Design review of a nanobody against an Actinoallomurus STAS domain-containing protein

A lone tyrosine sits in a loop at one end of the binding site on this target, a STAS domain-containing protein from Actinoallomurus. Nearby are a helix rich in glycine and alanine and a strand in which aspartates alternate with hydrophobic residues.

Target sequence: MVKDLDVDVTDVSGPIAVLTVKGELNLYTSGGFRTAVRGAGGHGHPHLILDVSGVPFCDSSGLSALIMLHRWAGEAGGSFTLAAVPDRMARLLQMSGVDQTIPIQPTVREALERHPHRGDRTSAPQG

Starting nanobody: EVQLAESGGGLVEPGGSLRLSCAASGRFLRVLFFGWGRQAPGKQRELVATIDESGNTNYVDSVKGRFTISRDNAKNTVYLQMNSLKPEDTAVYYCNALMLLPRNRFKLSWGQGTQVTVSS

Structure prediction before any mutation:
Amino acid sequence: MVKDLDVDVTDVSGPIAVLTVKGELNLYTSGGFRTAVRGAGGHGHPHLILDVSGVPFCDSSGLSALIMLHRWAGEAGGSFTLAAVPDRMARLLQMSGVDQTIPIQPTVREALERHPHRGDRTSAPQG
Amino acid sequence: EVQLAESGGGLVEPGGSLRLSCAASGRFLRVLFFGWGRQAPGKQRELVATIDESGNTNYVDSVKGRFTISRDNAKNTVYLQMNSLKPEDTAVYYCNALMLLPRNRFKLSWGQGTQVTVSS
């Protein structure tokens, strides 16, 4: 049985949202994962920090989803950063070279502290 | 906190039809999309069809023209009309749903599945 996936907005700092992901990133969850992250990022928070400490497994479909989200965020004028990457996932990111493309920070706190847009104001959406 | 309940599976002859249903219940604000996946014995699960809130649909090529996904937003229910069934459609069919929960939470859930068997 394929396990559930949760994506929650757990912190907001101006134009930056912290999203906490729990569950595996694989062929069965990657579509829903992409939709959830895009939905969370579409509420005036173009800069996304993904706390992936709760992601015990990521395969090639999961990697694809991360790459697509990073591209999507950049095209929308925002950014996409991973934080708290578990060791197994970090090795996959390194071996695939994705760590050279997607910014990675050791913790959510460091991702926020080092963010170029910390302290910026949130843009209000226009109809 | 959320549940998905599939129904409508069964045994059918090649060329026959079945209609699957899946109802979402629990504490959620709305269902952003529904989907159907299937898993044949010894195979990996594959996504079959999806439908978003606006009614936009997507299908895998092997079912295009034979299967139709639809949703009833008032009942939080998704349907899969399966026509011209073939033995290769034999599988457990699973509903999935991406739900928006209170306080900006998103949950992707899968149902327990319903068996479809196409056999002469």

Every structure and change in binding described here is a prediction, not a measurement. Numbering runs sequentially along each chain, without an antibody scheme, and residues are the nanobody's unless marked as the target's.

At the start, CDR3 lies along the target strand, with N104, F106 and L108 making backbone hydrogen bonds to target V9, V7 and L5, respectively. F33 and L98 rest on the helix, while framework residues R45 and W110 meet the target's tyrosine, Y28. Each design is made from, and compared with, the best one so far, called the reference.

S109→T alters a CDR3 serine that hydrogen-bonds to target D4. Predicted binding improves over the reference, and the substitution is kept. Threonine makes the same bond, so the contacts do not explain the gain, though its branched side chain may favor an extended backbone.

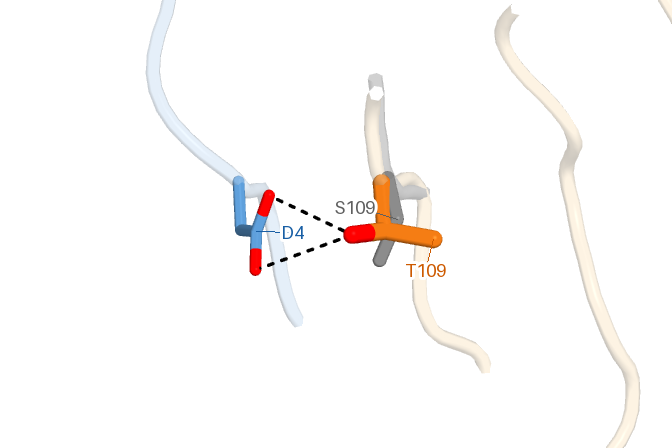
S109→T beside target D4, with the old side chain gray, the new one orange and the target blue. The close-ups each come from a single predicted structure, whose polar contacts are dashed; the text counts only contacts that most of the models share.

F106→W/K107→R changes a phenylalanine lying against target V7, A36, G39 and A40, and a lysine salt-bridged to target D4 and D6. In the model, this variant looks like a better binder than the reference, and both substitutions carry forward. Those partners are retained, and W110 gains a backbone hydrogen bond to target D4. The larger ring may better cover the small helix residues, but neither substitution can be credited alone.

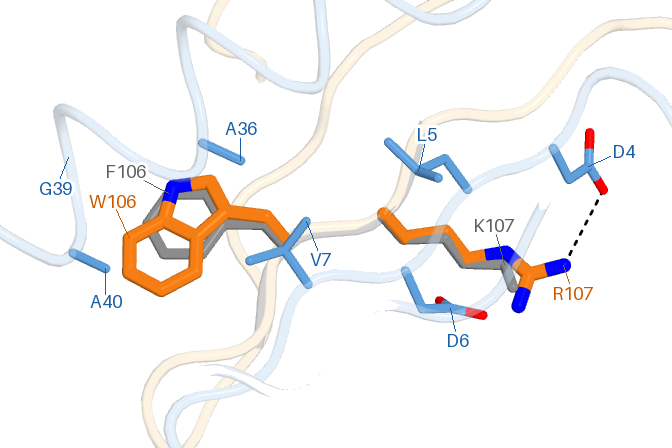
F106→W/K107→R with target D4, D6, V7, A36, G39 and A40.

P102→S replaces a CDR3 proline that has no steady contact with the target. Per the model, it probably enhances recognition, and it joins the reference. Serine makes no steady contact either. Elsewhere, R105 gains a salt bridge to target D8 and R107 settles against target D4, while L108 loses its packing with target L5 and W110 its new bond. Removing proline may let the loop adjust.

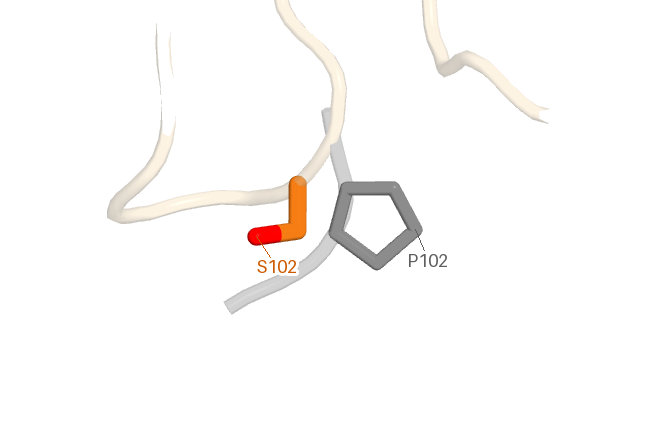
P102→S, with no target residue close enough to draw.

R103→K swaps a CDR3 arginine that touches target H43 and makes a backbone hydrogen bond to it. Computed binding holds steady, and the reference is unchanged. Lysine has no lasting contact with the target, which suggests that this position's link to the histidine contributes little.

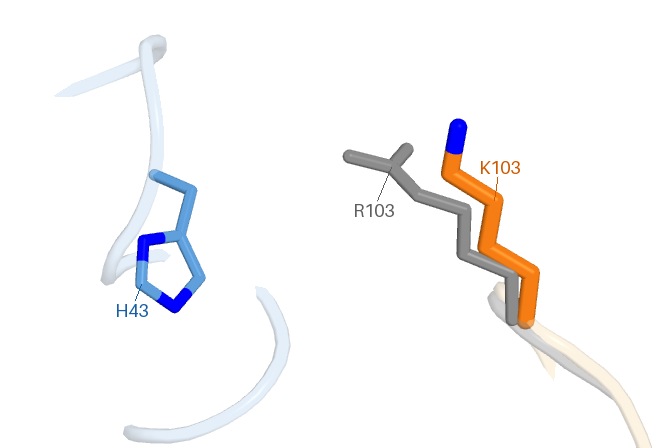
R103→K near target H43.

R105→P removes the arginine that lies against target D8 and pairs with its charge. The modelled variant looks like a far worse binder than the reference. No reliable pose emerges. Proline lacks both the charge and a backbone NH, and it probably distorts the paired stretch of CDR3.

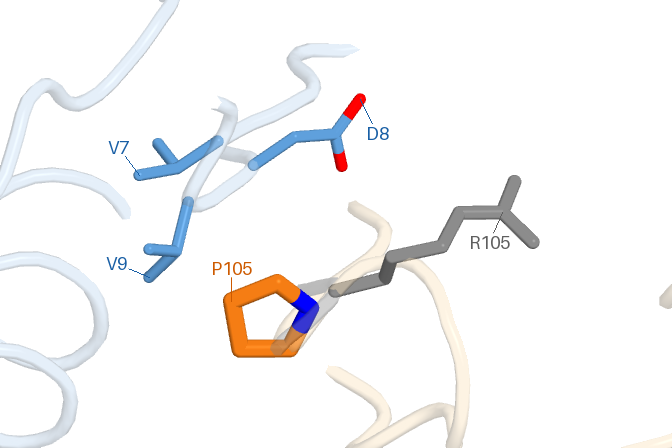
R105→P laid onto the earlier design's pose, with target V7, D8 and V9.

L108→R replaces the leucine that bonds to the backbone of target L5 and rests on target T29. According to the model, it probably impairs recognition severely. The nanobody cannot be placed with confidence, perhaps because a long, charged side chain is ill suited to the space leucine fills.

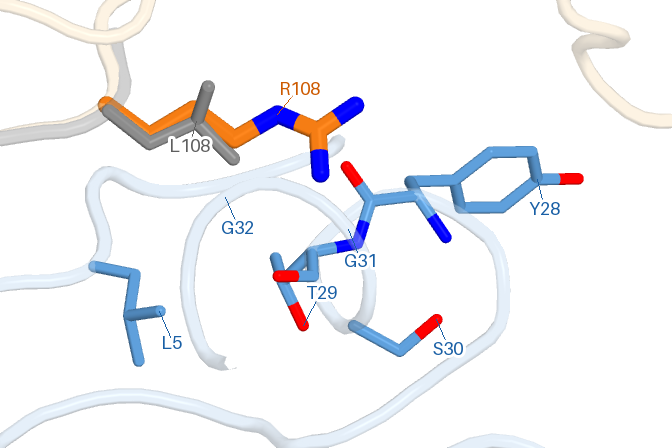
L108→R laid onto the earlier design's pose, with target L5 and Y28 through G32.

L98→E puts an acid where a CDR3 leucine touches target G32 and T35. Predicted binding deteriorates sharply versus the reference. Glutamate reaches the same residues, but F33 leaves the helix and the R105 salt bridge moves from target D8 to D6. The likely cost is burying a charge against a surface that offers no countercharge.

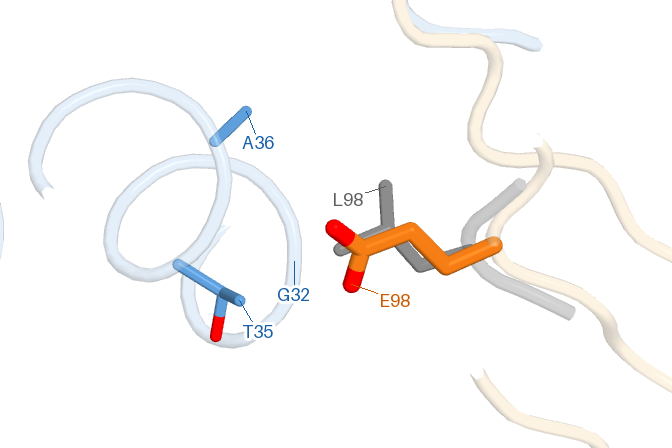
L98→E against target G32, T35 and A36.

L108→Y puts an aromatic ring in place of the leucine on target T29. This variant looks like a much weaker binder than the reference in the prediction. Tyrosine keeps leucine's contacts and adds target G32, while F33 loses target G31. The ring may be too bulky to sit comfortably beside the helix.

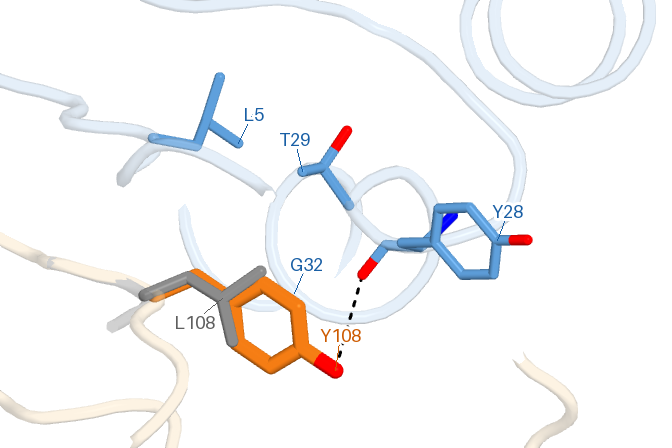
L108→Y among target L5, Y28, T29 and G32.

R105→K/R107→Y changes two arginines, the first salt-bridged to target D8, the second touching target D4 and salt-bridged to target D6. Per the model, the pair probably does great harm to recognition. Lysine preserves its bridge, whereas tyrosine touches both aspartates and hydrogen-bonds to target D4 without offering a charge. The lost charge at 107 is a plausible cause, though this design does not isolate it.

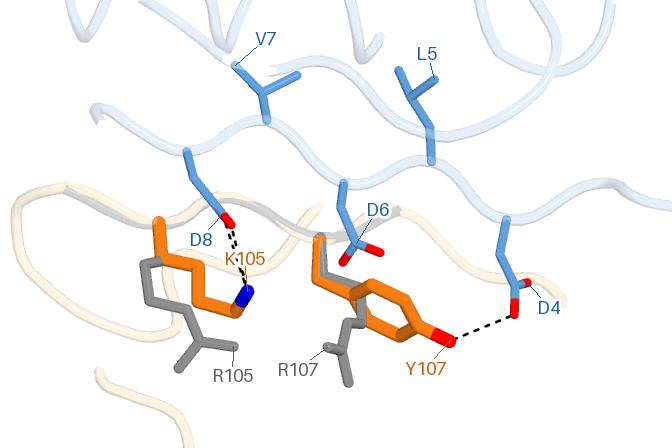
R105→K/R107→Y along target D4 through D8.

R107→N changes only the arginine that faces target D4 and D6. Computed binding falls far below that of the reference. Asparagine hydrogen-bonds to target D6, but the pose shifts, separating T109 from target D4 and W110 from target V2. Together with the tyrosine result, this suggests that a neutral hydrogen bond cannot replace a positive charge beside these acids.

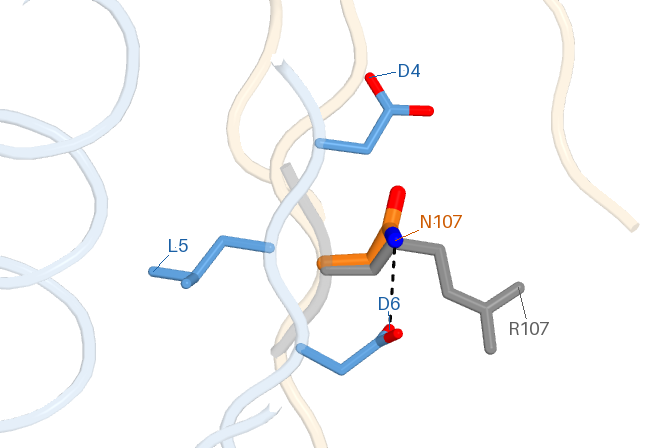
R107→N beside target D4, L5 and D6.

R103→I/L108→Y replaces the arginine at target H43 and the leucine at target T29. As modelled, the variant looks like a worse binder than the reference. Isoleucine only grazes the histidine, and tyrosine again reaches target G32. The loss is milder than with L108→Y alone, for reasons the contacts do not reveal.

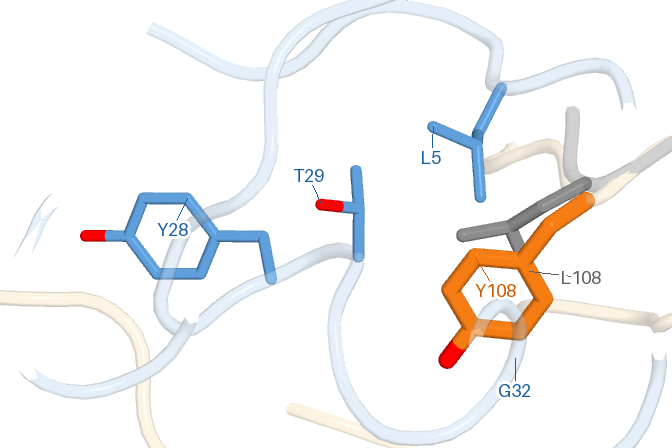
L108→Y in the paired design, with target L5, Y28, T29 and G32.

L108→I exchanges the leucine on target T29 for its isomer. The model indicates that this probably impairs recognition. Isoleucine keeps the backbone bond and touches target L5, T29 and G32, while F33 loses target G31. Since size and hydrophobicity hardly change, the position of the branch seems to matter.

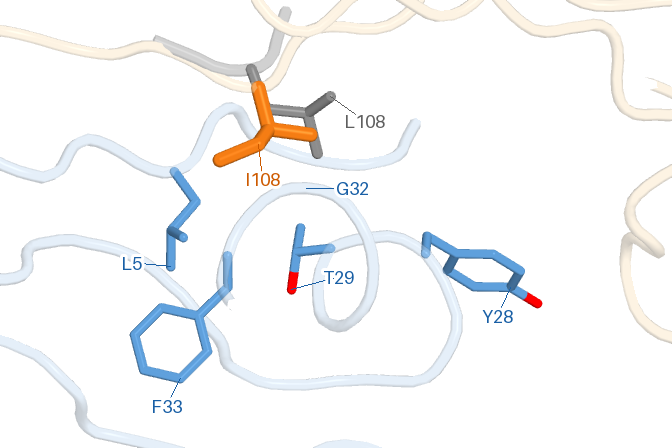
L108→I with the target's L5, Y28, T29, G32 and F33.

L108→F/T109→I alters the same leucine and the threonine bonded to target D4. Predicted binding deteriorates versus the reference. Phenylalanine extends to target G32, isoleucine touches target D4 without a hydrogen bond, and R45 comes close to the like charge of target K3. Ring bulk, the missing hydroxyl or both could be responsible.

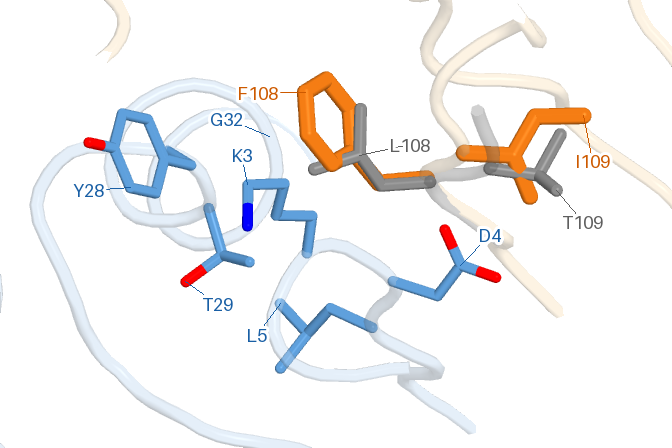
L108→F/T109→I with target K3, D4, L5, Y28, T29 and G32.

N104→P replaces an asparagine that pairs with the backbone of target V9 and hydrogen-bonds to target H43. The computed variant looks like a far poorer binder than the reference. It yields no dependable pose. Proline cannot donate a backbone hydrogen bond, so it plausibly disrupts this end of the strand pairing.

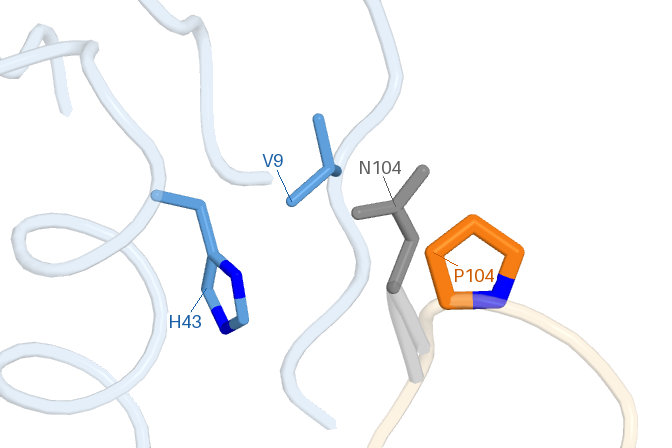
N104→P near target V9 and H43.

L98→H brings a polar ring to the position touching target G32 and T35. Per the model, recognition probably suffers greatly. The placement of the nanobody is uncertain, but this outcome and that of glutamate both suggest that the helix face prefers a nonpolar partner here.

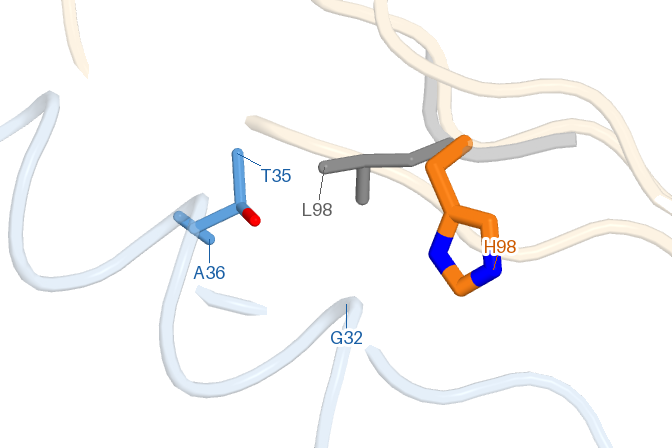
L98→H laid onto the earlier design's pose, with target G32, T35 and A36.

L108→N trades the leucine on target T29 for an amide of similar shape. Expected binding drops steeply from the reference. No trustworthy pose is found. Shape alone appears insufficient, presumably because an amide is costly to remove from water.

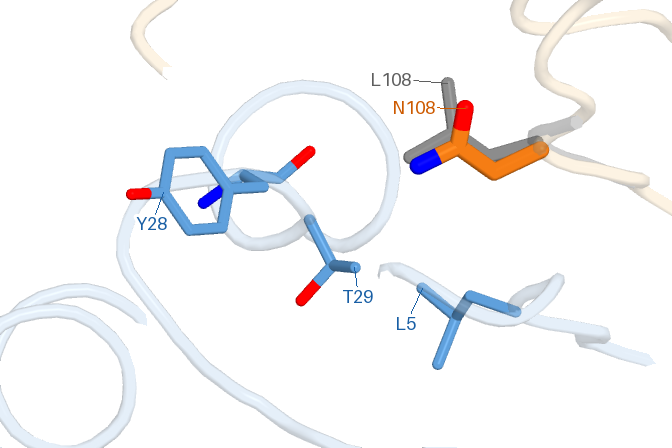
L108→N laid onto the earlier design's pose, with target L5, Y28 and T29.

L108→S puts a small polar residue at that same contact with target T29. The variant looks like a far worse binder than the reference in the model. Serine keeps the backbone bond to target L5 but no longer touches target T29, implying that the pairing needs support from a hydrophobic side chain.

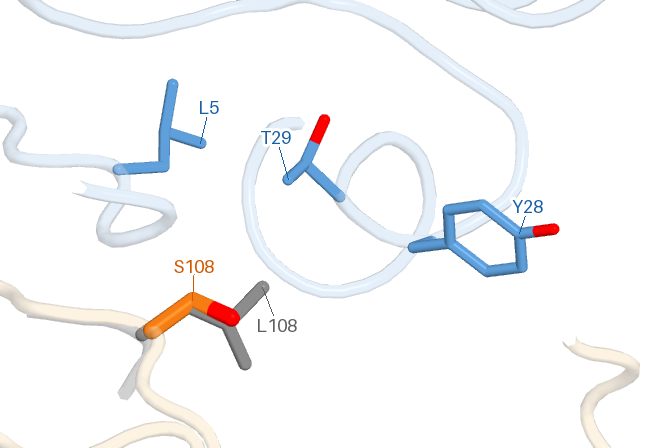
L108→S with target L5, Y28 and T29.

F33→S removes a CDR1 ring that lies against target G31 and G32. Per the model, it probably enhances recognition, and this design becomes the reference. Serine has no steady target contact, but W110 gains a hydrogen bond to the backbone of target Y28. Losing the ring may let the framework settle more favorably against that loop.

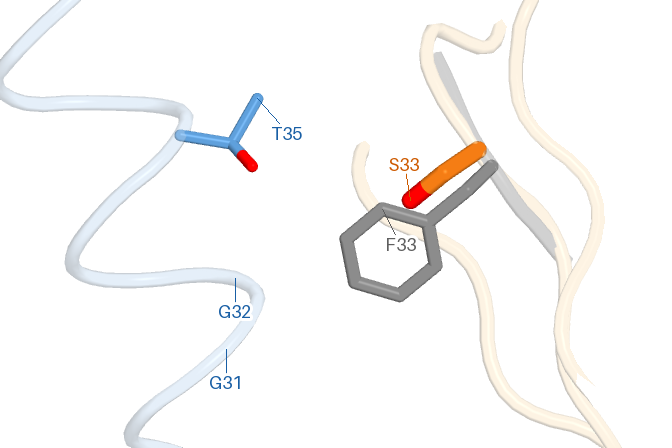
F33→S near target G31, G32 and T35.

The best design overall carries F33→S/P102→S/F106→W/K107→R/S109→T. It is predicted to bind far better than the start, with a confidently modelled interface.

Final nanobody: EVQLAESGGGLVEPGGSLRLSCAASGRFLRVLSFGWGRQAPGKQRELVATIDESGNTNYVDSVKGRFTISRDNAKNTVYLQMNSLKPEDTAVYYCNALMLLSRNRWRLTWGQGTQVTVSS

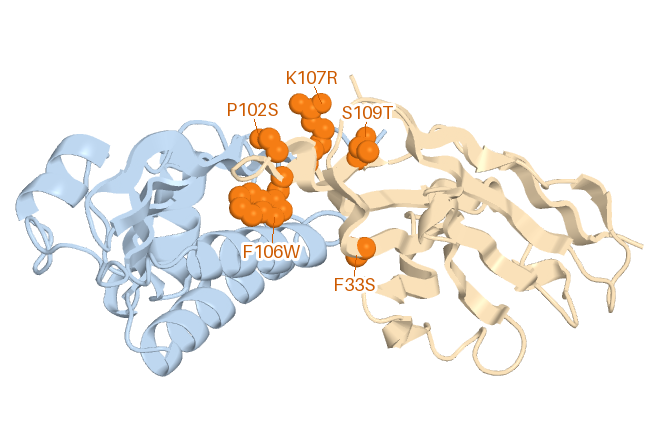
The whole final complex, with the target pale blue, the nanobody pale orange and the side chains that differ from the start as orange spheres.

The predictions favor a binder whose CDR3 extends the target's sheet, with positions 104, 106 and 108 pairing with target V9, V7 and L5. Along that stretch they favor a large aromatic at 106 over the small helix residues, a positive charge at 107 beside target D4 and D6, and threonine at 109 bonded to target D4. Arginine is retained at 105, against target D8. Leucine at 108 outperforms every replacement tried, even isoleucine, and leucine at 98 suits the helix. Framework R45 and W110 hold target Y28 and L47 touches target L27, though these positions are untested. Serine is preferred to the original residues at 33 and 102, and 103 tolerates lysine. The predictions argue against proline at 104 or 105, a neutral residue at 107, polar or charged residues at 98 or 108, and aromatic bulk at 108, even where it adds contacts.